Side-chain substitutions in a minibinder against a Coriobacteriia minor capsid protein

The site on this minor capsid protein from Coriobacteriia posed a mixed chemical problem. Its helices offered aliphatic and aromatic side chains bordered by charges, while its strands exposed backbone groups that needed hydrogen-bond partners. An 83-residue minibinder had to accommodate both. All structures and binding effects described here were computed, not measured, and may be mistaken.

Target sequence: MPAAVTVDLTKLIKRFSAKELEAKQVKFAMSVAEDMNAFTPEDTKRMHNSMQAASDFRQGFVIWDADYAAYVRDLPDSSIKHGKNPRAKADWPKAAKEAHGEDWERLAVDLLTEGA

Starting binder sequence: NPPPDETGNEMFQDFILKDLEKDPEVRNLAVKVKEGEKPLSPAEKQALLKANLDRQVDKAAKKEPSQAKIYKGLGDVILAAHQ

Co-folded model of the target and the binder:
């Protein structure tokens, strides 16, 4: 009889399937998007609303209005006005990652253990 | 202009991969060994385990390409845990 070494991955593949993780991925993406919006440049409501309208949280994409957001992201921070948002940064996604990276990791782990 | 690509999906999967290394269901997954007429060496067990894992991982990744990175991570962690 031939030798064999086998495992059964069925339960783990299901546990980490797209279907099982979709809602958790959406919650994660929305939380990241809100944290990023804390650093968006002037007219925070406009930028926040653009993010909510443009994003595809089911696929985990956080998106802002491409024309305006792309232009602003390439500006130096010295060009960014702070009258309405003292935390505004030209590269607000990077600023949010620097401020919240460990928080996002903790959130991901918490979501994975939800409803255990 | 392309949208800024801040992919919560990519970050989420990277954090999942990091967490897999600690996951007790993944690390403690039962491995069945059937010896042939001769005992298997440790290297032979590892090679057969890797082949078995790769077949299942490749099949799952083809079915769900969006999850391929995680499925490959499952195989890697299980293989490392049974060295």

Each step altered the running best, initially the starting binder, and was compared with it. Substitutions always refer to the binder and were carried forward only where stated.

Step 1. Pro4Phe was expected to leave binding about the same. In the binder's N-terminal loop, proline had only grazed target Val62 and Ile63, whereas phenylalanine lay against target Phe61 and Ile63. The added nonpolar contact brought no evident advantage.

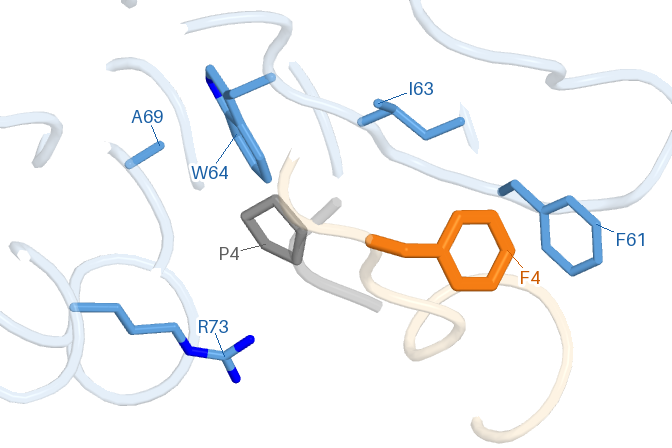
Pro4Phe near target Phe61, Ile63 and Trp64, with the old side chain gray, the new one orange and target residues blue. Dashes in these pictures mark polar contacts in a single prediction; the text follows the consensus of the predictions, so the two can differ.

Step 2. Val33Phe+Leu74Phe was expected to give a much weaker binder. Val33, in the binder's second strand, had touched target Val5, and Leu74, in its fourth helix, had met target Leu12 and Phe16. The variant could not be placed reliably on the target. Either ring may have been too bulky for its space.

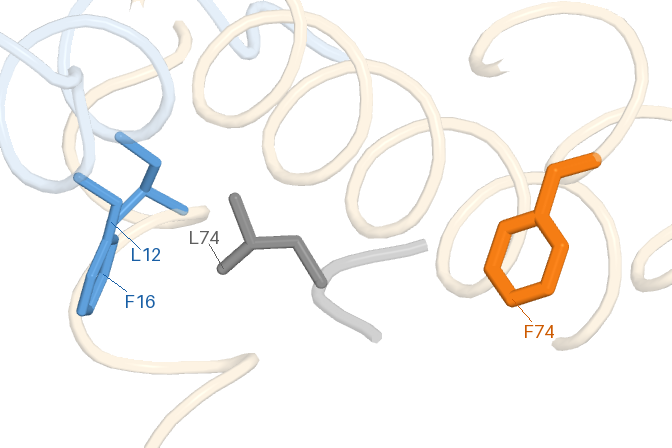
Leu74Phe, overlaid on the earlier pose, beside target Leu12 and Phe16.

Step 3. With Val26Glu+Leu48Arg, a much weaker binder was expected. The original residues, in the binder's second and third helices, had covered target Leu12 and Val5, respectively. No dependable binding arrangement emerged, plausibly because charged groups were costly to bury against these hydrocarbon side chains.

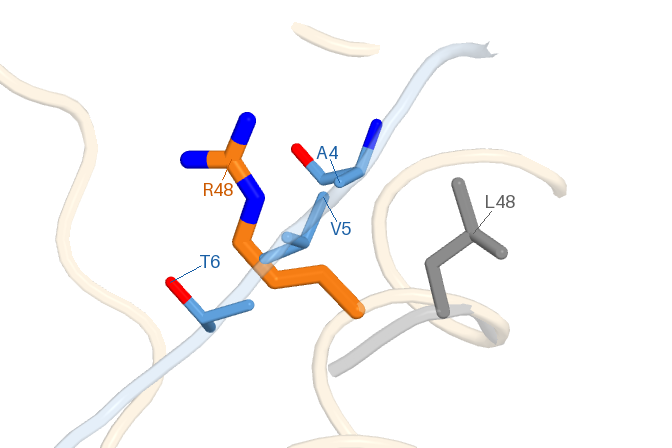
Leu48Arg, overlaid on the earlier pose, near target Ala4, Val5 and Thr6.

Step 4. Ala30Phe made no appreciable difference to predicted binding. Both side chains at this loop position merely brushed target Thr6 and Val7, so the larger one found no new surface to cover.

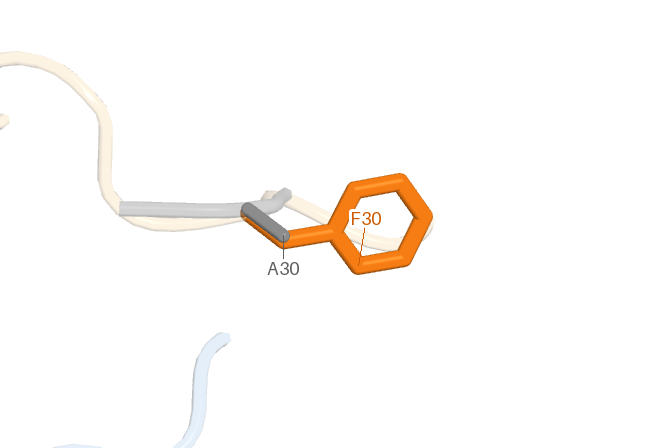
Ala30Phe, with no target residue close enough to be drawn.

Step 5. Thr7Asp was expected to produce a stronger binder and became the running best. This first-strand position touched target Phe61 both before and after. The gains appeared at binder Asp5, which formed backbone pairing with target Val62, met Ile63 and hydrogen-bonded to the Trp64 backbone. The benefit therefore seemed indirect, perhaps arising from better seating of the strand.

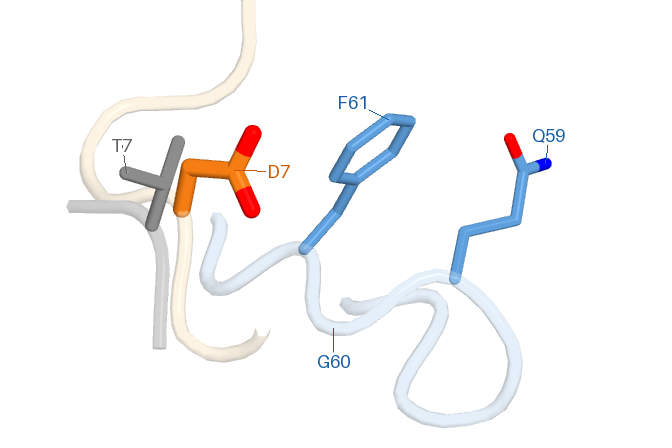
Thr7Asp beside target Gln59, Gly60 and Phe61.

Step 6. Glu64Asp was expected to bind about as well as the running best. The shorter loop residue lost contact with target Ser17 but kept a hydrogen bond to the backbone of Ala18. Binder Tyr71 gained one to the backbone of target Ile13. Either acidic side chain apparently sufficed.

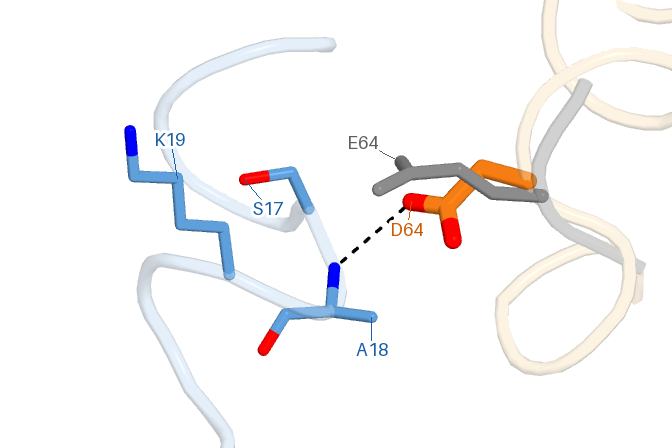
Glu64Asp near target Ser17, Ala18 and Lys19.

Step 7. Glu6Phe left the binding prediction essentially unchanged. In the first strand, glutamate had formed salt bridges with target Arg73 and Lys97 and touched Met36, Val62 and Pro93. Phenylalanine gave up the salt bridges but lay against target Val32, Met36 and Val62, keeping the backbone bond to Val62. Nonpolar burial may have offset the lost charge pairing.

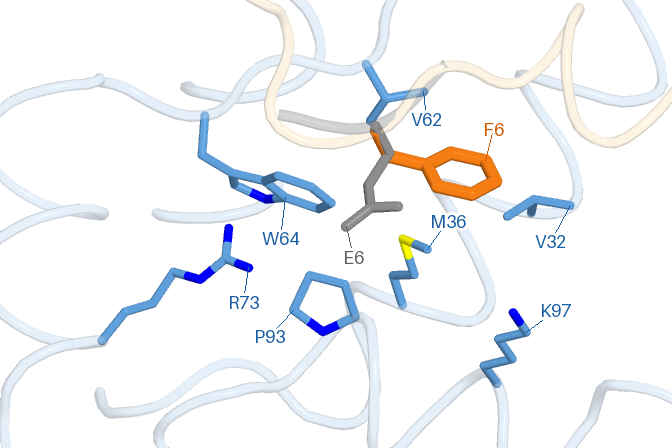
Glu6Phe among target Val32, Met36, Val62, Arg73 and Lys97.

Step 8. Phe12Met was expected to be neither a stronger nor a weaker binder. Methionine preserved this first-helix position's contacts with target Lys24, Gln25, Phe28 and Ala108, and also reached Leu111. A flexible hydrophobic chain thus seemed an adequate substitute for the ring.

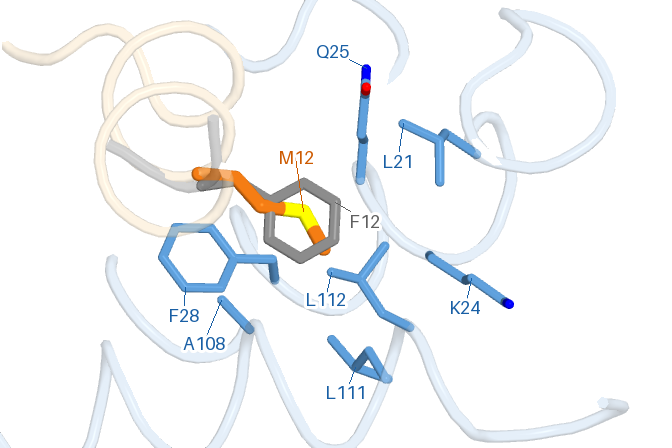
Phe12Met among target Lys24, Gln25, Phe28, Ala108 and Leu111.

Step 9. Asp5Arg+Asn52Glu was expected to be a stronger binder, and both substitutions were carried forward. Arg5 rested against target Phe61 and Ile63, abandoning aspartate's bonds to Val62, Trp64 and Arg73. In the third helix, Glu52 lost asparagine's contact with target Thr6 and hydrogen bond to the Val7 backbone. Meanwhile, binder Pro4 paired with the backbone of target Trp64 and met Ala69 and Ala70. This reseating may have outweighed the losses, although neither substitution was tested alone.

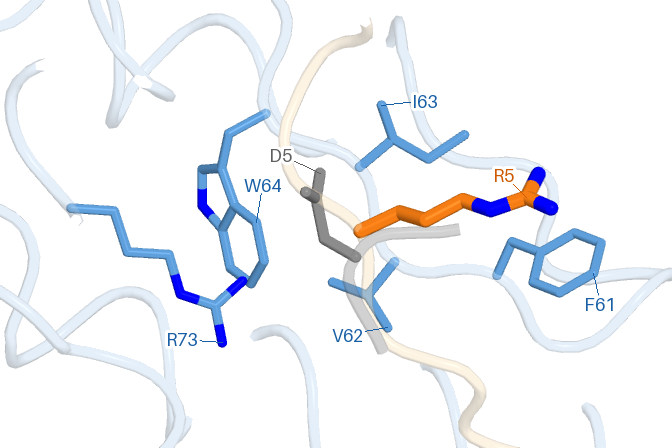
Asp5Arg near target Phe61, Val62, Ile63, Trp64 and Arg73.

Step 10. Gly8His was expected to weaken binding greatly. At the start of the first helix, histidine retained glycine's backbone bond to target Gly60 and added contacts with Phe28, Val32, Met36 and Val62. However, binder Glu6 lost target Trp64, and binder Met11 lost target Val32. The partly polar ring probably crowded a tight hydrophobic space.

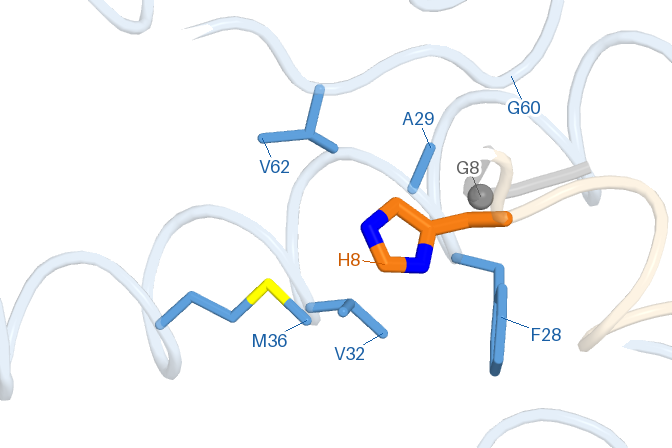
Gly8His among target Phe28, Val32, Met36, Gly60 and Val62.

Step 11. For Met11Leu+Ala30Gly, predicted binding stayed about level. Leucine in the first helix kept methionine's contacts with target Phe28, Val32 and Trp104 but not Met36, preserving most of the hydrophobic coverage. Loop position 30 remained marginal to the interface.

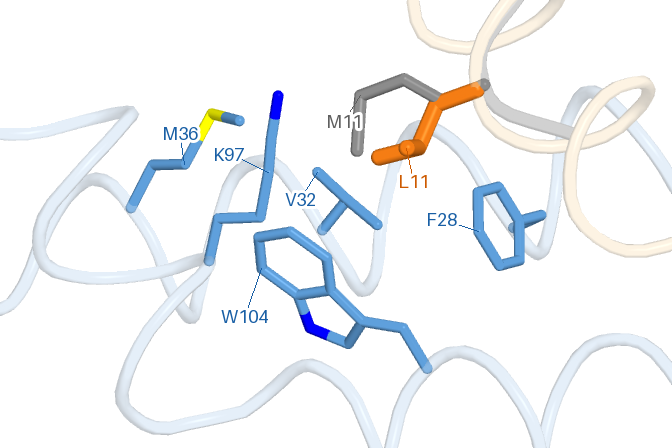
Met11Leu near target Phe28, Val32, Met36 and Trp104.

Step 12. Leu74Ile was expected to be a comparable binder. The isomer still met target Leu12 and Phe16, although binder Leu29 no longer touched target Leu12. Different branching at the same volume appeared tolerable.

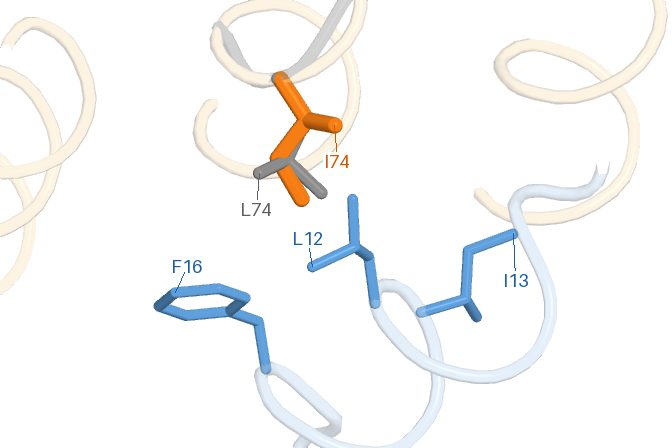
Leu74Ile beside target Leu12, Ile13 and Phe16.

Step 13. Ala60Lys+Glu64Ala was expected to be a far weaker binder. Lysine in the third helix kept alanine's contact with target Ile13, while Ala64 lost glutamate's contact with target Ser17. Binder Gln56 also lost its hydrogen bond to the target Leu9 backbone, and first-helix contacts rearranged. Placing a long, charged chain beside Ile13 may have been disruptive, but removing the acid could also have contributed.

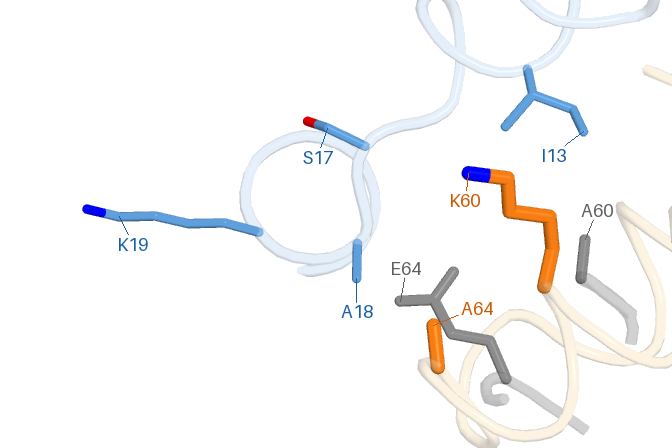
Ala60Lys+Glu64Ala near target Ile13, Ser17, Ala18 and Lys19.

Step 14. A weaker binder was expected from Glu6Arg+Glu52Asp. Arg6 kept the backbone bond to target Val62 and formed a salt bridge with Asp91, but placed a positive charge near target Arg73, previously glutamate's partner. Asp52 restored the contacts that asparagine had made with target Thr6 and Val7. Repulsion at position 6 was a plausible cause, though it was not isolated.

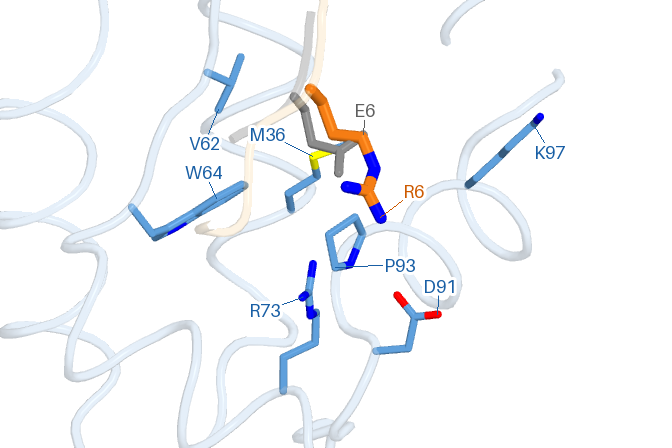
Glu6Arg among target Met36, Val62, Arg73, Asp91 and Pro93.

Step 15. Pro4Asn+Glu52Phe was expected to bind much more weakly. Asn4 kept backbone pairing with target Trp64 but lacked proline's contacts with Ala69, Ala70 and Trp92. Phe52 left the vicinity of target Val5 and Val7 for Leu112 as the binder shifted, and binder Ile16 lost target Phe16. Either substitution could have unsettled the fit.

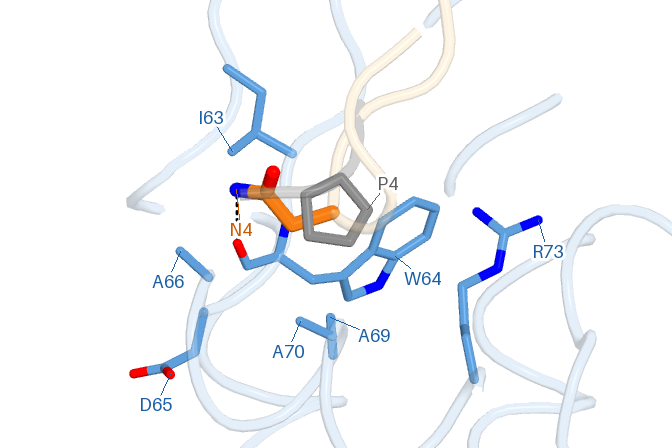
Pro4Asn near target Trp64, Ala66, Ala69 and Ala70.

Step 16. Asp23Tyr+Glu52Ile was expected to yield a much weaker binder. Tyr23, in a loop, lost aspartate's salt bridge with target Arg15 and found no lasting partner. Ile52 reached target Phe16 and Leu112 in a shifted pose, while binder Ile16 and Leu20 lost Phe16. Together with step 15, this suggested that a hydrophobic residue at position 52 favored a different arrangement, although the lost salt bridge may also have mattered.

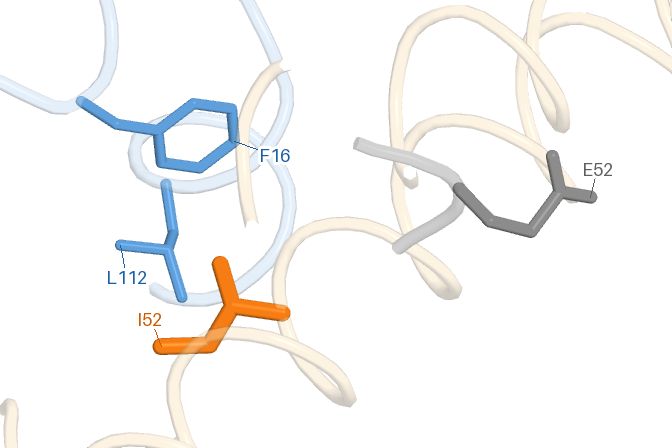
Glu52Ile near target Phe16 and Leu112, with the old binder overlaid on the new pose.

Step 17. Lys45Arg had no notable effect on expected binding. The third-helix position kept its positive charge and made only glancing contact with target Val5 in either form.

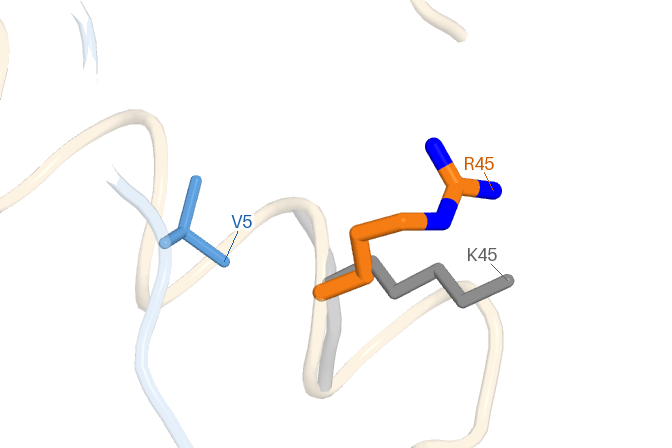
Lys45Arg near target Val5.

Step 18. Glu6Asn was expected to be a much weaker binder. Asparagine touched target Phe61 instead of Met36, Trp64 and Pro93, and lost both the Arg73 salt bridge and the Val62 backbone bond. Binder Pro4 also lost its pairing with target Trp64. Because phenylalanine had been tolerated without a salt bridge in an earlier background, the loss of packing and strand pairing seemed a likelier explanation than charge alone.

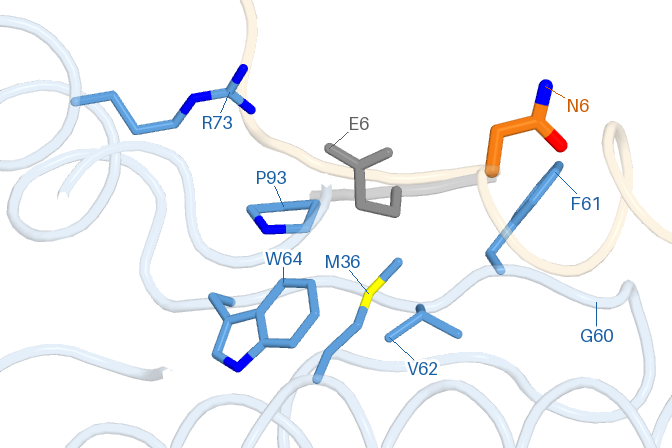
Glu6Asn near target Met36, Phe61, Val62, Trp64 and Arg73.

The best design overall was that of step 9, carrying Asp5Arg+Thr7Asp+Asn52Glu. It was expected to be a much stronger binder than the starting design, and its interface was modelled with confidence.

Final binder sequence: NPPPREDGNEMFQDFILKDLEKDPEVRNLAVKVKEGEKPLSPAEKQALLKAELDRQVDKAAKKEPSQAKIYKGLGDVILAAHQ

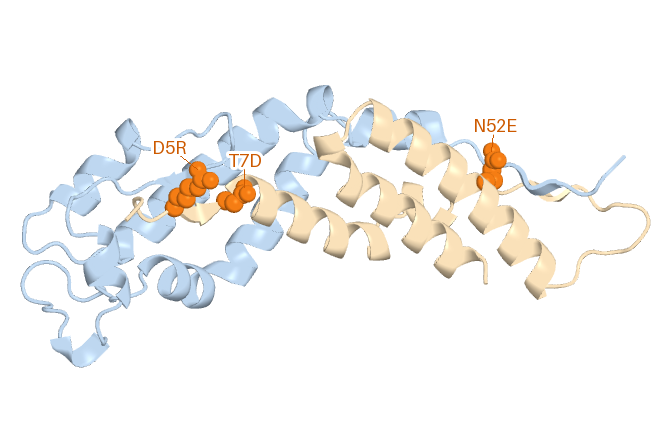
The final complex, with the target pale blue, the binder pale orange and side chains differing from the start shown as orange spheres.

The predictions favored a binder whose N-terminal segment paired with the backbone of target Gly60, Val62 and Trp64. Pro4, Arg5 and Asp7 accompanied the best fit, with glycine preferred over histidine at position 8. Position 6 suited a side chain large enough to reach target Met36 while preserving the pairing: glutamate, which also engaged Arg73, or, in an earlier background, phenylalanine.

Elsewhere, the predictions favored hydrophobic coverage. Binder Met11, Phe12 and Phe15 surrounded target Phe28, with leucine tolerated at 11 and methionine at 12. Binder Ile16, Leu20, Val26 and Leu74 (or isoleucine) covered the patch formed by target Leu12 and Phe16, and Leu48 covered Val5. The best design also retained backbone pairing with target Ala4 and Thr6, and salt bridges from binder Asp23 and Glu25 to target Arg15 and from binder Lys18 to target Glu105.

The predictions argued most directly against histidine at binder position 8 and asparagine at 6. Paired substitutions also cautioned, less specifically, against charges at 26, 48 or 60, aromatic bulk at 33 or 74, arginine at 6, and hydrophobic residues at 52. Added contacts were not enough to improve expected binding when they displaced existing ones.